# Design review: a nanobody against Vibrio flavodoxin

Target, Vibrio flavodoxin (possibly a single domain): MNTKQLDCIDRKNRWLHDLVEVEFPTKESLEGRKLYFQRLEQLTYQEVDPDLLAKQELILSVDDIFRVDFHRLTVMYAILQSHHWVETREQELIVEYLSQIILTSDIDLYVGFKEGEPVGAAMICQDEETLLISDVITTNNLPLSQFVGDLIRKITSNKKLNKTVILES

Starting nanobody, numbered sequentially along the chain: EVQLVESGGRLVRTGGSLRLSCAASGSTSSILIMGWFRQAPGKEREVVALITASGGSTWHADFVKGRFTISRDNAKNTVYLQMNSLKPEDTAVYYCAAYTRSHPNGYWGQGTQVTVSS

A model of the two together, with the target as the first chain:
Amino acid sequence: MNTKQLDCIDRKNRWLHDLVEVEFPTKESLEGRKLYFQRLEQLTYQEVDPDLLAKQELILSVDDIFRVDFHRLTVMYAILQSHHWVETREQELIVEYLSQIILTSDIDLYVGFKEGEPVGAAMICQDEETLLISDVITTNNLPLSQFVGDLIRKITSNKKLNKTVILES
Amino acid sequence: EVQLVESGGRLVRTGGSLRLSCAASGSTSSILIMGWFRQAPGKEREVVALITASGGSTWHADFVKGRFTISRDNAKNTVYLQMNSLKPEDTAVYYCAAYTRSHPNGYWGQGTQVTVSS
């Protein structure tokens, strides 16, 4: 991984770490951060070919994928992410932690819907040379690679992407 | 399944106060977040305030900060919205919502009408 790709990853992870660097964090949000980063340590980063992913059969259209710009979608994002954990207490801690996103706007978050149900979510962090796709979760048997492909179509408006695409998984 | 019943909406004068209540029943131990939304005629439903079930973190929309306060009574599975310094633009149907792991779209109550007169 080159220096520019590492910088994008470090900016995303610093942003996530700092969600609870506030005056009065709840104990639950601090525990949620610890749990979140314990999972993150097990993940890897891979360069992917965005053209191959975007050529897959469309499962969600661009009108079914929304940039999270406000509070209801932040709630849905946090709840979808809790599906990475099985234990109810862990899910509660993750939701407590990720609900802090409502206080910031530095990172692009997306939620995808199928038949009115939220079925996928991801985080996008980018600069001029790198597009990082992270925090990918899907439900209802939506394949992860197809959701990522649909997301790329949404972000690029079906235009060619001139950036290195990195997937955290 | 979660069922939500709002109460407390009524006609109030500008500058007045009102307290809304939302009682949750059913699978209430599965609730992760509760909140209040509102919808004025011809407008989209918008979030007013949110509260987490575990840590009790709250959030309030900028247009109500300093005037409205969300709170909860975990023993009764009830969420409140204290509304102070009411303005005519606060006139809307207020909805309670509860979000669970399996229902990220949320469960919604029937709504309670708040009308603020000059």

All structures and binding effects here were computed rather than measured, and may be mistaken.

## The CDR2 and CDR3 loops

The first step was G55P+N105Y. In CDR2, the backbone of Gly55 had hydrogen-bonded to target Glu96, while Asn105 in CDR3 had bonded to the backbone of target Gly116. Predicted affinity fell sharply, and the starting design remained the parent sequence. The variant could not be placed reliably on the target. Proline lacks the amide hydrogen that Glu96 would accept, a plausible cause, although neither substitution was tested alone.

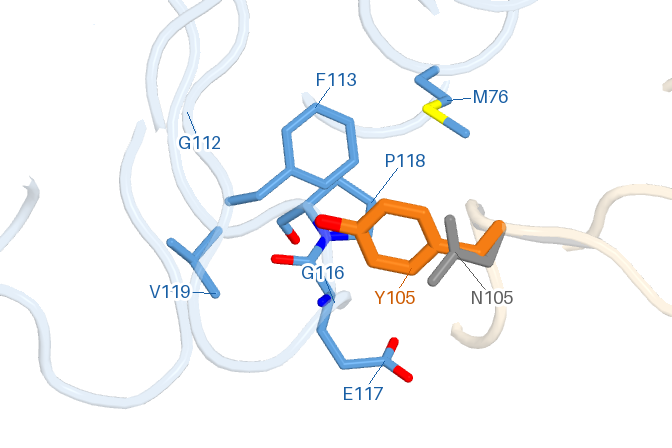
N105Y laid onto the earlier pose near target Gly116, Glu117 and Pro118, with the old side chain gray, the new one orange and target residues blue. Only one of the repeated predictions is pictured each time, with dashes for its possible hydrogen bonds; the text goes by what most predictions agree on, which may be fewer bonds.

R101P replaced a CDR3 arginine that lay against target His83 and Gln91 and bonded to His83 through its backbone. The variant was superior by the score and became the parent sequence. Proline kept the backbone bond and the Gln91 contact. Binder Leu32 gained packing against target Ile79 and Gln91, as did binder Ser54 against target Glu92. The ring may have stiffened the loop in a shape suited to this helical surface.

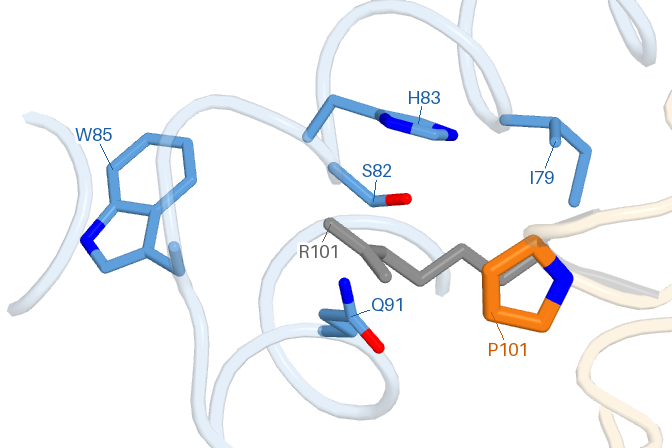
R101P beside target Ile79, His83 and Gln91.

L50A+S54Y changed CDR2 where Leu50 rested on target Val75 and Ser54 on target Glu92. The pair was predicted to weaken binding greatly and was dropped. No dependable bound arrangement emerged. Alanine may have left a hydrophobic gap over Val75, or tyrosine may have crowded the target helix, but their effects could not be separated.

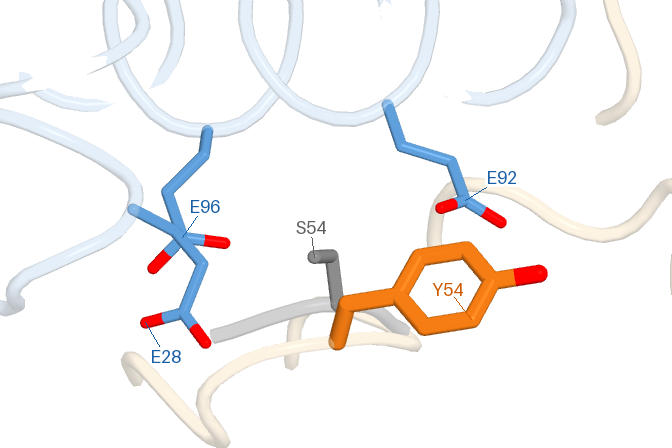
S54Y superimposed on the earlier pose near target Glu28, Glu92 and Glu96.

T52S removed a methyl group from CDR2's Thr52, which both hydrogen-bonded to target Glu96 and packed against it. Predicted affinity was far lower than for the parent sequence, and the variant's position on the target was uncertain. Since serine retains a hydroxyl, the methyl probably mattered, either as packing surface or by orienting that hydroxyl.

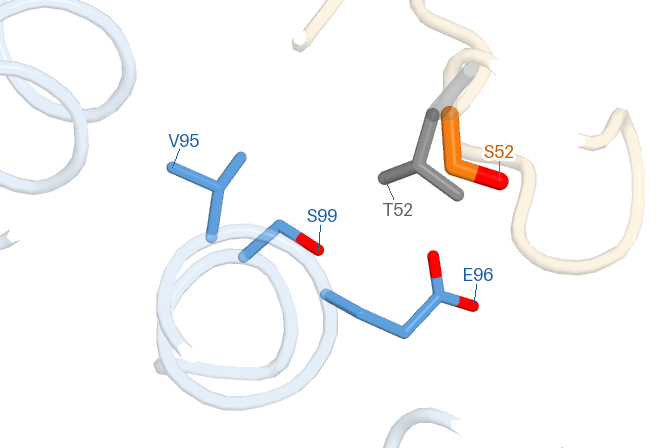
T52S laid onto the earlier pose beside target Val95, Glu96 and Ser99.

Next came Y99F+S102D in CDR3. Tyr99 had covered target Val75 and Ile79, whereas Ser102 had no consistent partner. Predicted affinity rose, and both substitutions joined R101P in the parent sequence. Phe99 kept the same packing, and Asp102 likewise made no lasting contact. Binder Trp59 gained contact with target Ile102, while binder Ser57 lost a hydrogen bond to target Gln100. A ring without a hydroxyl may suit the nonpolar patch better, but an indirect effect of aspartate could not be excluded.

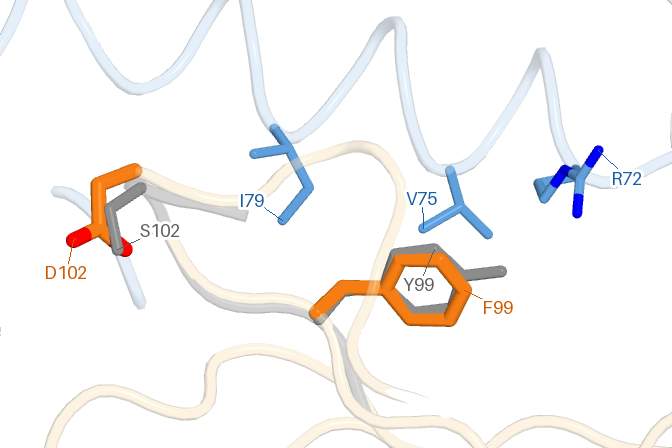
Y99F+S102D with target Arg72, Val75 and Ile79.

## The CDR2 turn and the edge of CDR1

S57G removed a CDR2 side chain that hydrogen-bonded to target Glu96. This step was inferior by the score and was not kept. Gly57 reached Glu96 through its backbone instead, and binder Gly55 lost its own bond to that residue. Binder Ser54 left target Arg89 and Glu92 for Glu28 and Glu96, while binder Ala53 settled against Glu92. The serine at position 57 probably helped organize the whole turn.

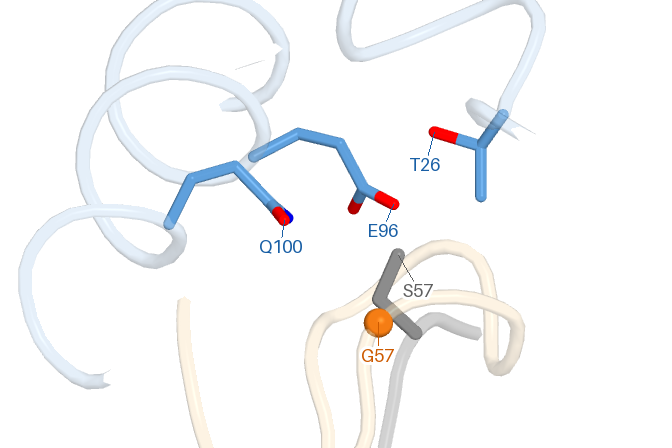
S57G near target Thr26, Glu96 and Gln100.

G55R put a long, positive side chain on the binder glycine whose backbone bonded to target Glu96. Predicted affinity fell steeply. Arginine packed against target Thr26 and Glu28 and formed a salt bridge with the latter, but the backbone bond disappeared. Binder Ser54 switched its hydrogen bond from target Arg89 to Glu96, and binder Ile33 came off target Val75. The new charge pair apparently could not replace the turn geometry that glycine allowed.

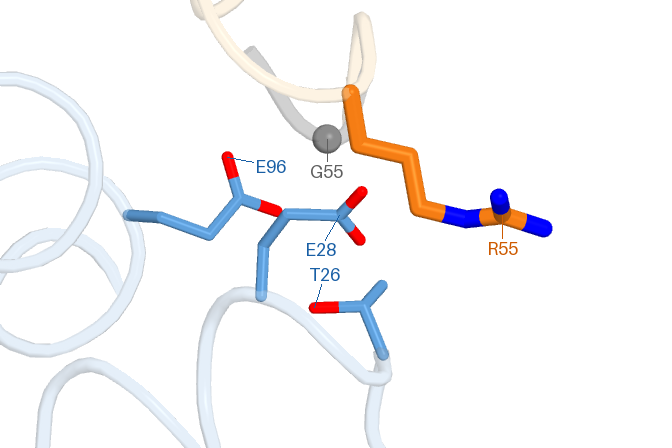
G55R with target Thr26, Glu28 and Glu96.

In CDR1, S29K replaced a serine that only grazed target Thr88 and Glu92. Predicted affinity was essentially unchanged, so the parent sequence kept serine. Lysine brushed the same residues just as lightly, suggesting that this position was too peripheral for its charge to count.

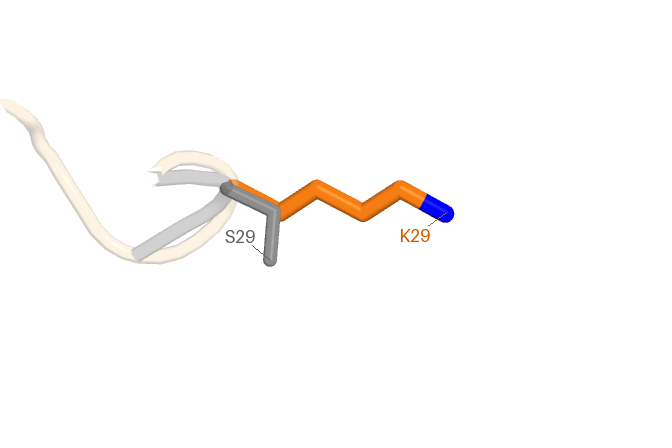
S29K, with no target residue close enough to be drawn.

S57T added a methyl group to the binder serine that bonded to target Glu96. The result was far inferior by the score. Thr57 bonded to Glu96 through both backbone and side chain, yet binder Gly55 lost its bond there, and binder Ser54 lost its contacts with target Arg89 and Glu92. Branching may have distorted the turn, so that an added bond at one residue came at its neighbors' expense.

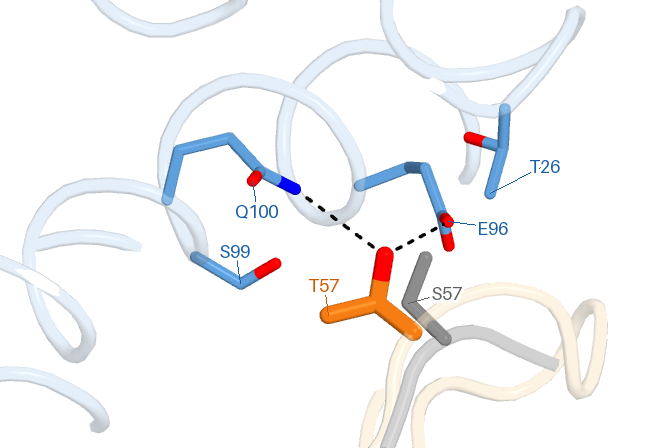
S57T beside target Thr26, Glu96, Ser99 and Gln100.

## Around target Glu96 and along CDR3

T52S+P101L altered binder Thr52, which bonded to and packed against target Glu96, and binder Pro101, which met target His83 and Gln91. Together they were predicted to weaken binding substantially. Ser52 kept the hydrogen bond but lost the packing, while Leu101 reproduced proline's contacts. Binder Leu32 separated from target Ile79 and Gln91, and binder Leu50 from target Val75. New contacts from binder Ser57, Trp59 and Asn105 to target Thr26, Ser99 and Met76, respectively, apparently did not compensate. T52S had been very costly alone, so leucine's share remained unknown.

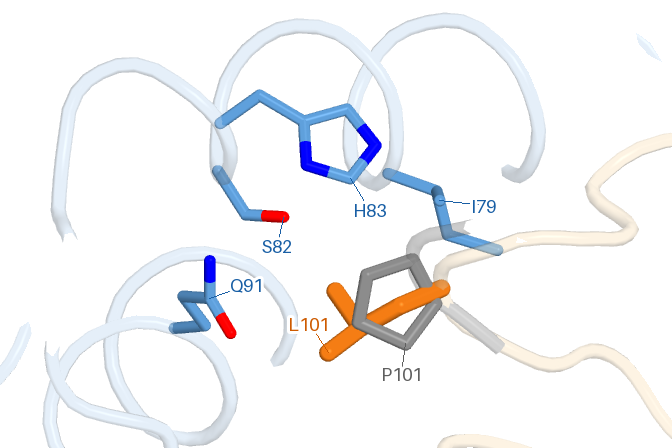
P101L near target Ile79, Ser82, His83 and Gln91.

With S57Y, an aromatic ring replaced the small binder side chain bonded to target Glu96. Predicted affinity was much lower, and the complex could not be modelled with confidence. Tyrosine carries its hydroxyl far from the backbone and probably could not reproduce serine's geometry. Alongside the glycine and threonine variants, this pointed to a need for a small, unbranched hydrogen-bond donor.

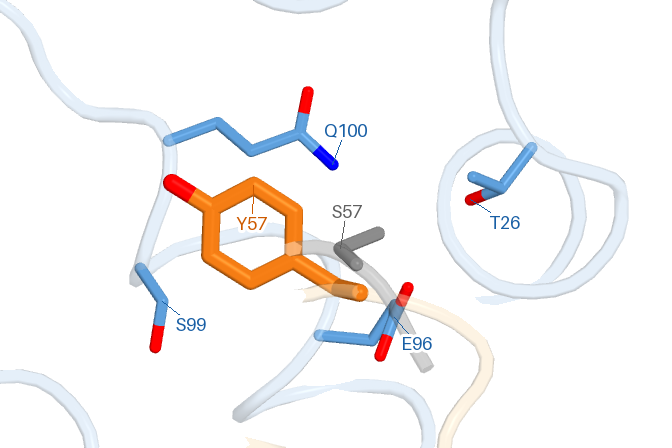
S57Y with target Thr26, Glu96, Ser99 and Gln100.

N105E changed the CDR3 asparagine that bonded to the backbone of target Gly116 and leaned on target Pro118. Predicted affinity fell. Glutamate kept the Pro118 contact but lost the hydrogen bond and sat close to target Glu117. Repulsion between the acids was a likely cause, together with glutamate's inability to donate a hydrogen bond to a backbone carbonyl.

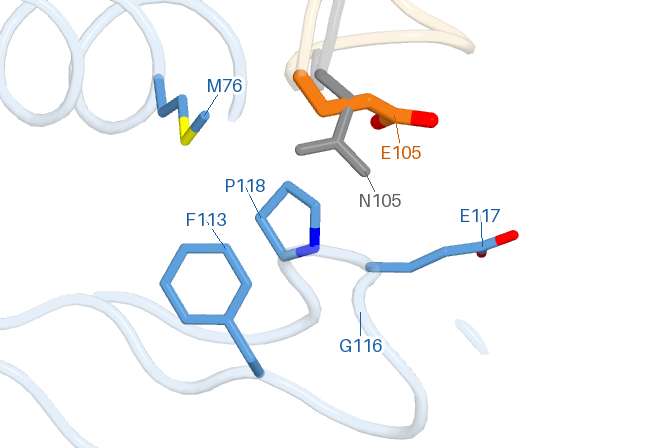
N105E beside target Gly116, Glu117 and Pro118.

T52I exchanged the binder threonine that bonded to and lay against target Glu96 for a nonpolar branched residue. By the score, it was far inferior to the parent sequence. Ile52 packed against target Glu96 and Ser99 without a hydrogen bond, and binder Leu32 lost touch with target Gln91. Taken with T52S, this suggested that the position needed both threonine's hydroxyl and its methyl.

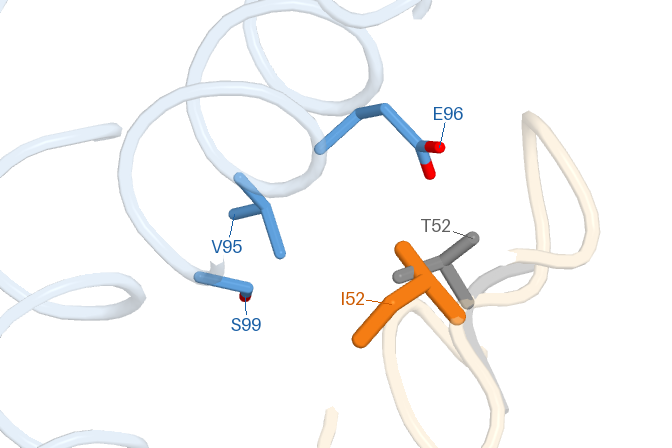
T52I near target Val95, Glu96 and Ser99.

P104T replaced a CDR3 proline seated against target Ile79 and Pro118. The substitution was predicted to weaken binding. Threonine retained both contacts and added target Met76, so the contacts did not explain the result. A loss of loop rigidity was one possibility.

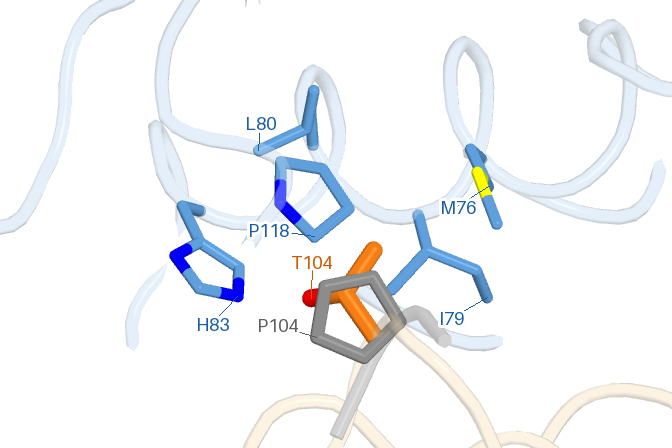
P104T with target Met76, Ile79 and Pro118.

F99W+P101G enlarged the binder ring lying over target Val75 and Ile79 and removed the binder proline beside target His83 and Gln91. Predicted affinity fell a long way, leaving the parent sequence unchanged. No trustworthy placement was found. Tryptophan may have been too bulky or glycine too flexible, but this step could not distinguish the two.

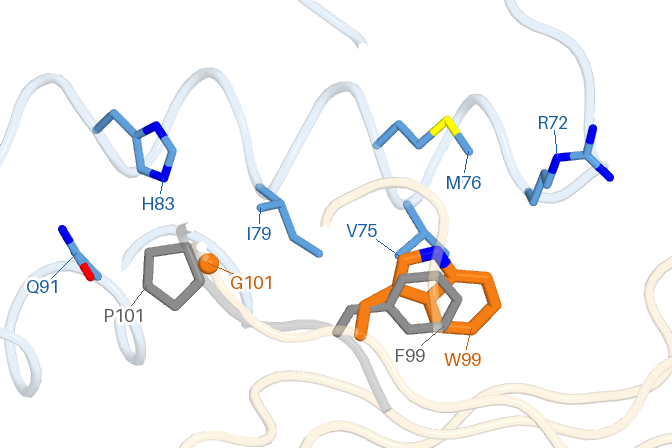
F99W+P101G near target Val75, Ile79, His83 and Gln91.

S54A took the hydroxyl from a CDR2 serine that hydrogen-bonded to target Arg89 and rested against target Glu92. It was predicted to strengthen binding and was carried forward. Alanine gave up the Arg89 bond, kept the Glu92 contact and gained packing against target Glu28. A plain methyl may have fitted there with less cost in shedding water. The Arg89 bond thus seemed dispensable, and its loss alone was unlikely to explain the earlier results at binder positions 55 and 57.

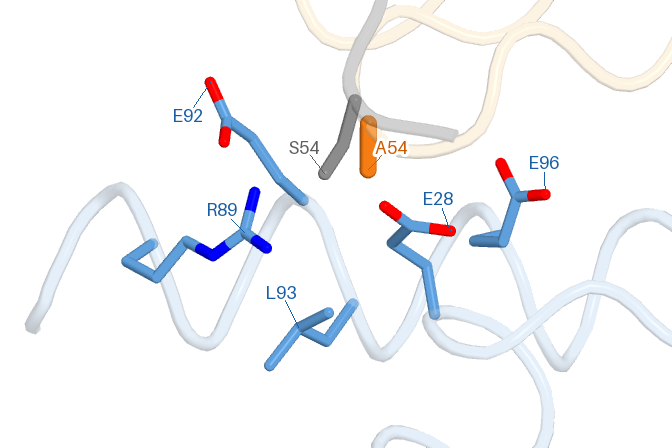
S54A beside target Glu28, Arg89 and Glu92.

## The interface as a whole

The best design carried S54A+Y99F+R101P+S102D. Its predicted affinity was far higher than that of the starting nanobody, and its interface was modelled with moderate confidence.

Final sequence: EVQLVESGGRLVRTGGSLRLSCAASGSTSSILIMGWFRQAPGKEREVVALITAAGGSTWHADFVKGRFTISRDNAKNTVYLQMNSLKPEDTAVYYCAAFTPDHPNGYWGQGTQVTVSS

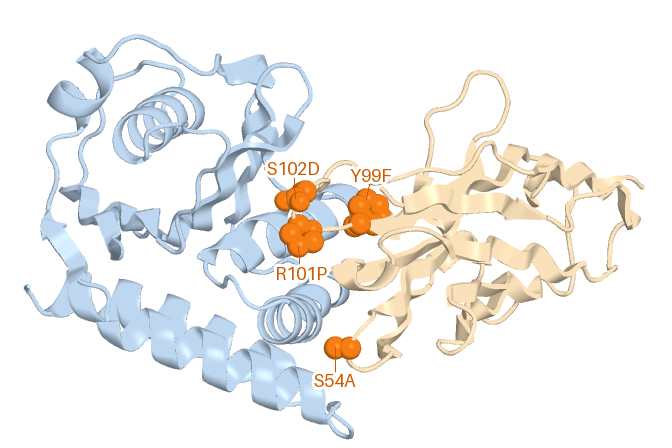
The final complex, with the target pale blue, the binder pale orange and the side chains of S54A+Y99F+R101P+S102D as orange spheres.

The predictions favored a compact CDR2 turn around target Glu96, held by the side chains of binder Thr52 and Ser57 and the backbone of Gly55, with a small nonpolar alanine at 54. They also favored hydrophobic cover for target Val75 and Ile79, supplied by binder Leu32, Ile33, Leu50 and Phe99, although phenylalanine was introduced only together with Asp102. In CDR3, they preferred prolines at 101 and 104 and a neutral donor, Asn105, facing the target's Gly116 to Pro118 segment. Binder Phe37, Val47, Trp59 and Trp108 covered target His71 and Arg72 but were never varied.

The predictions argued against resizing binder residues 52, 55 and 57, even conservatively, and against placing an acid beside target Glu117. Above all, they favored preserving the hydrogen bonds around target Glu96 over trading any of them for a new contact nearby.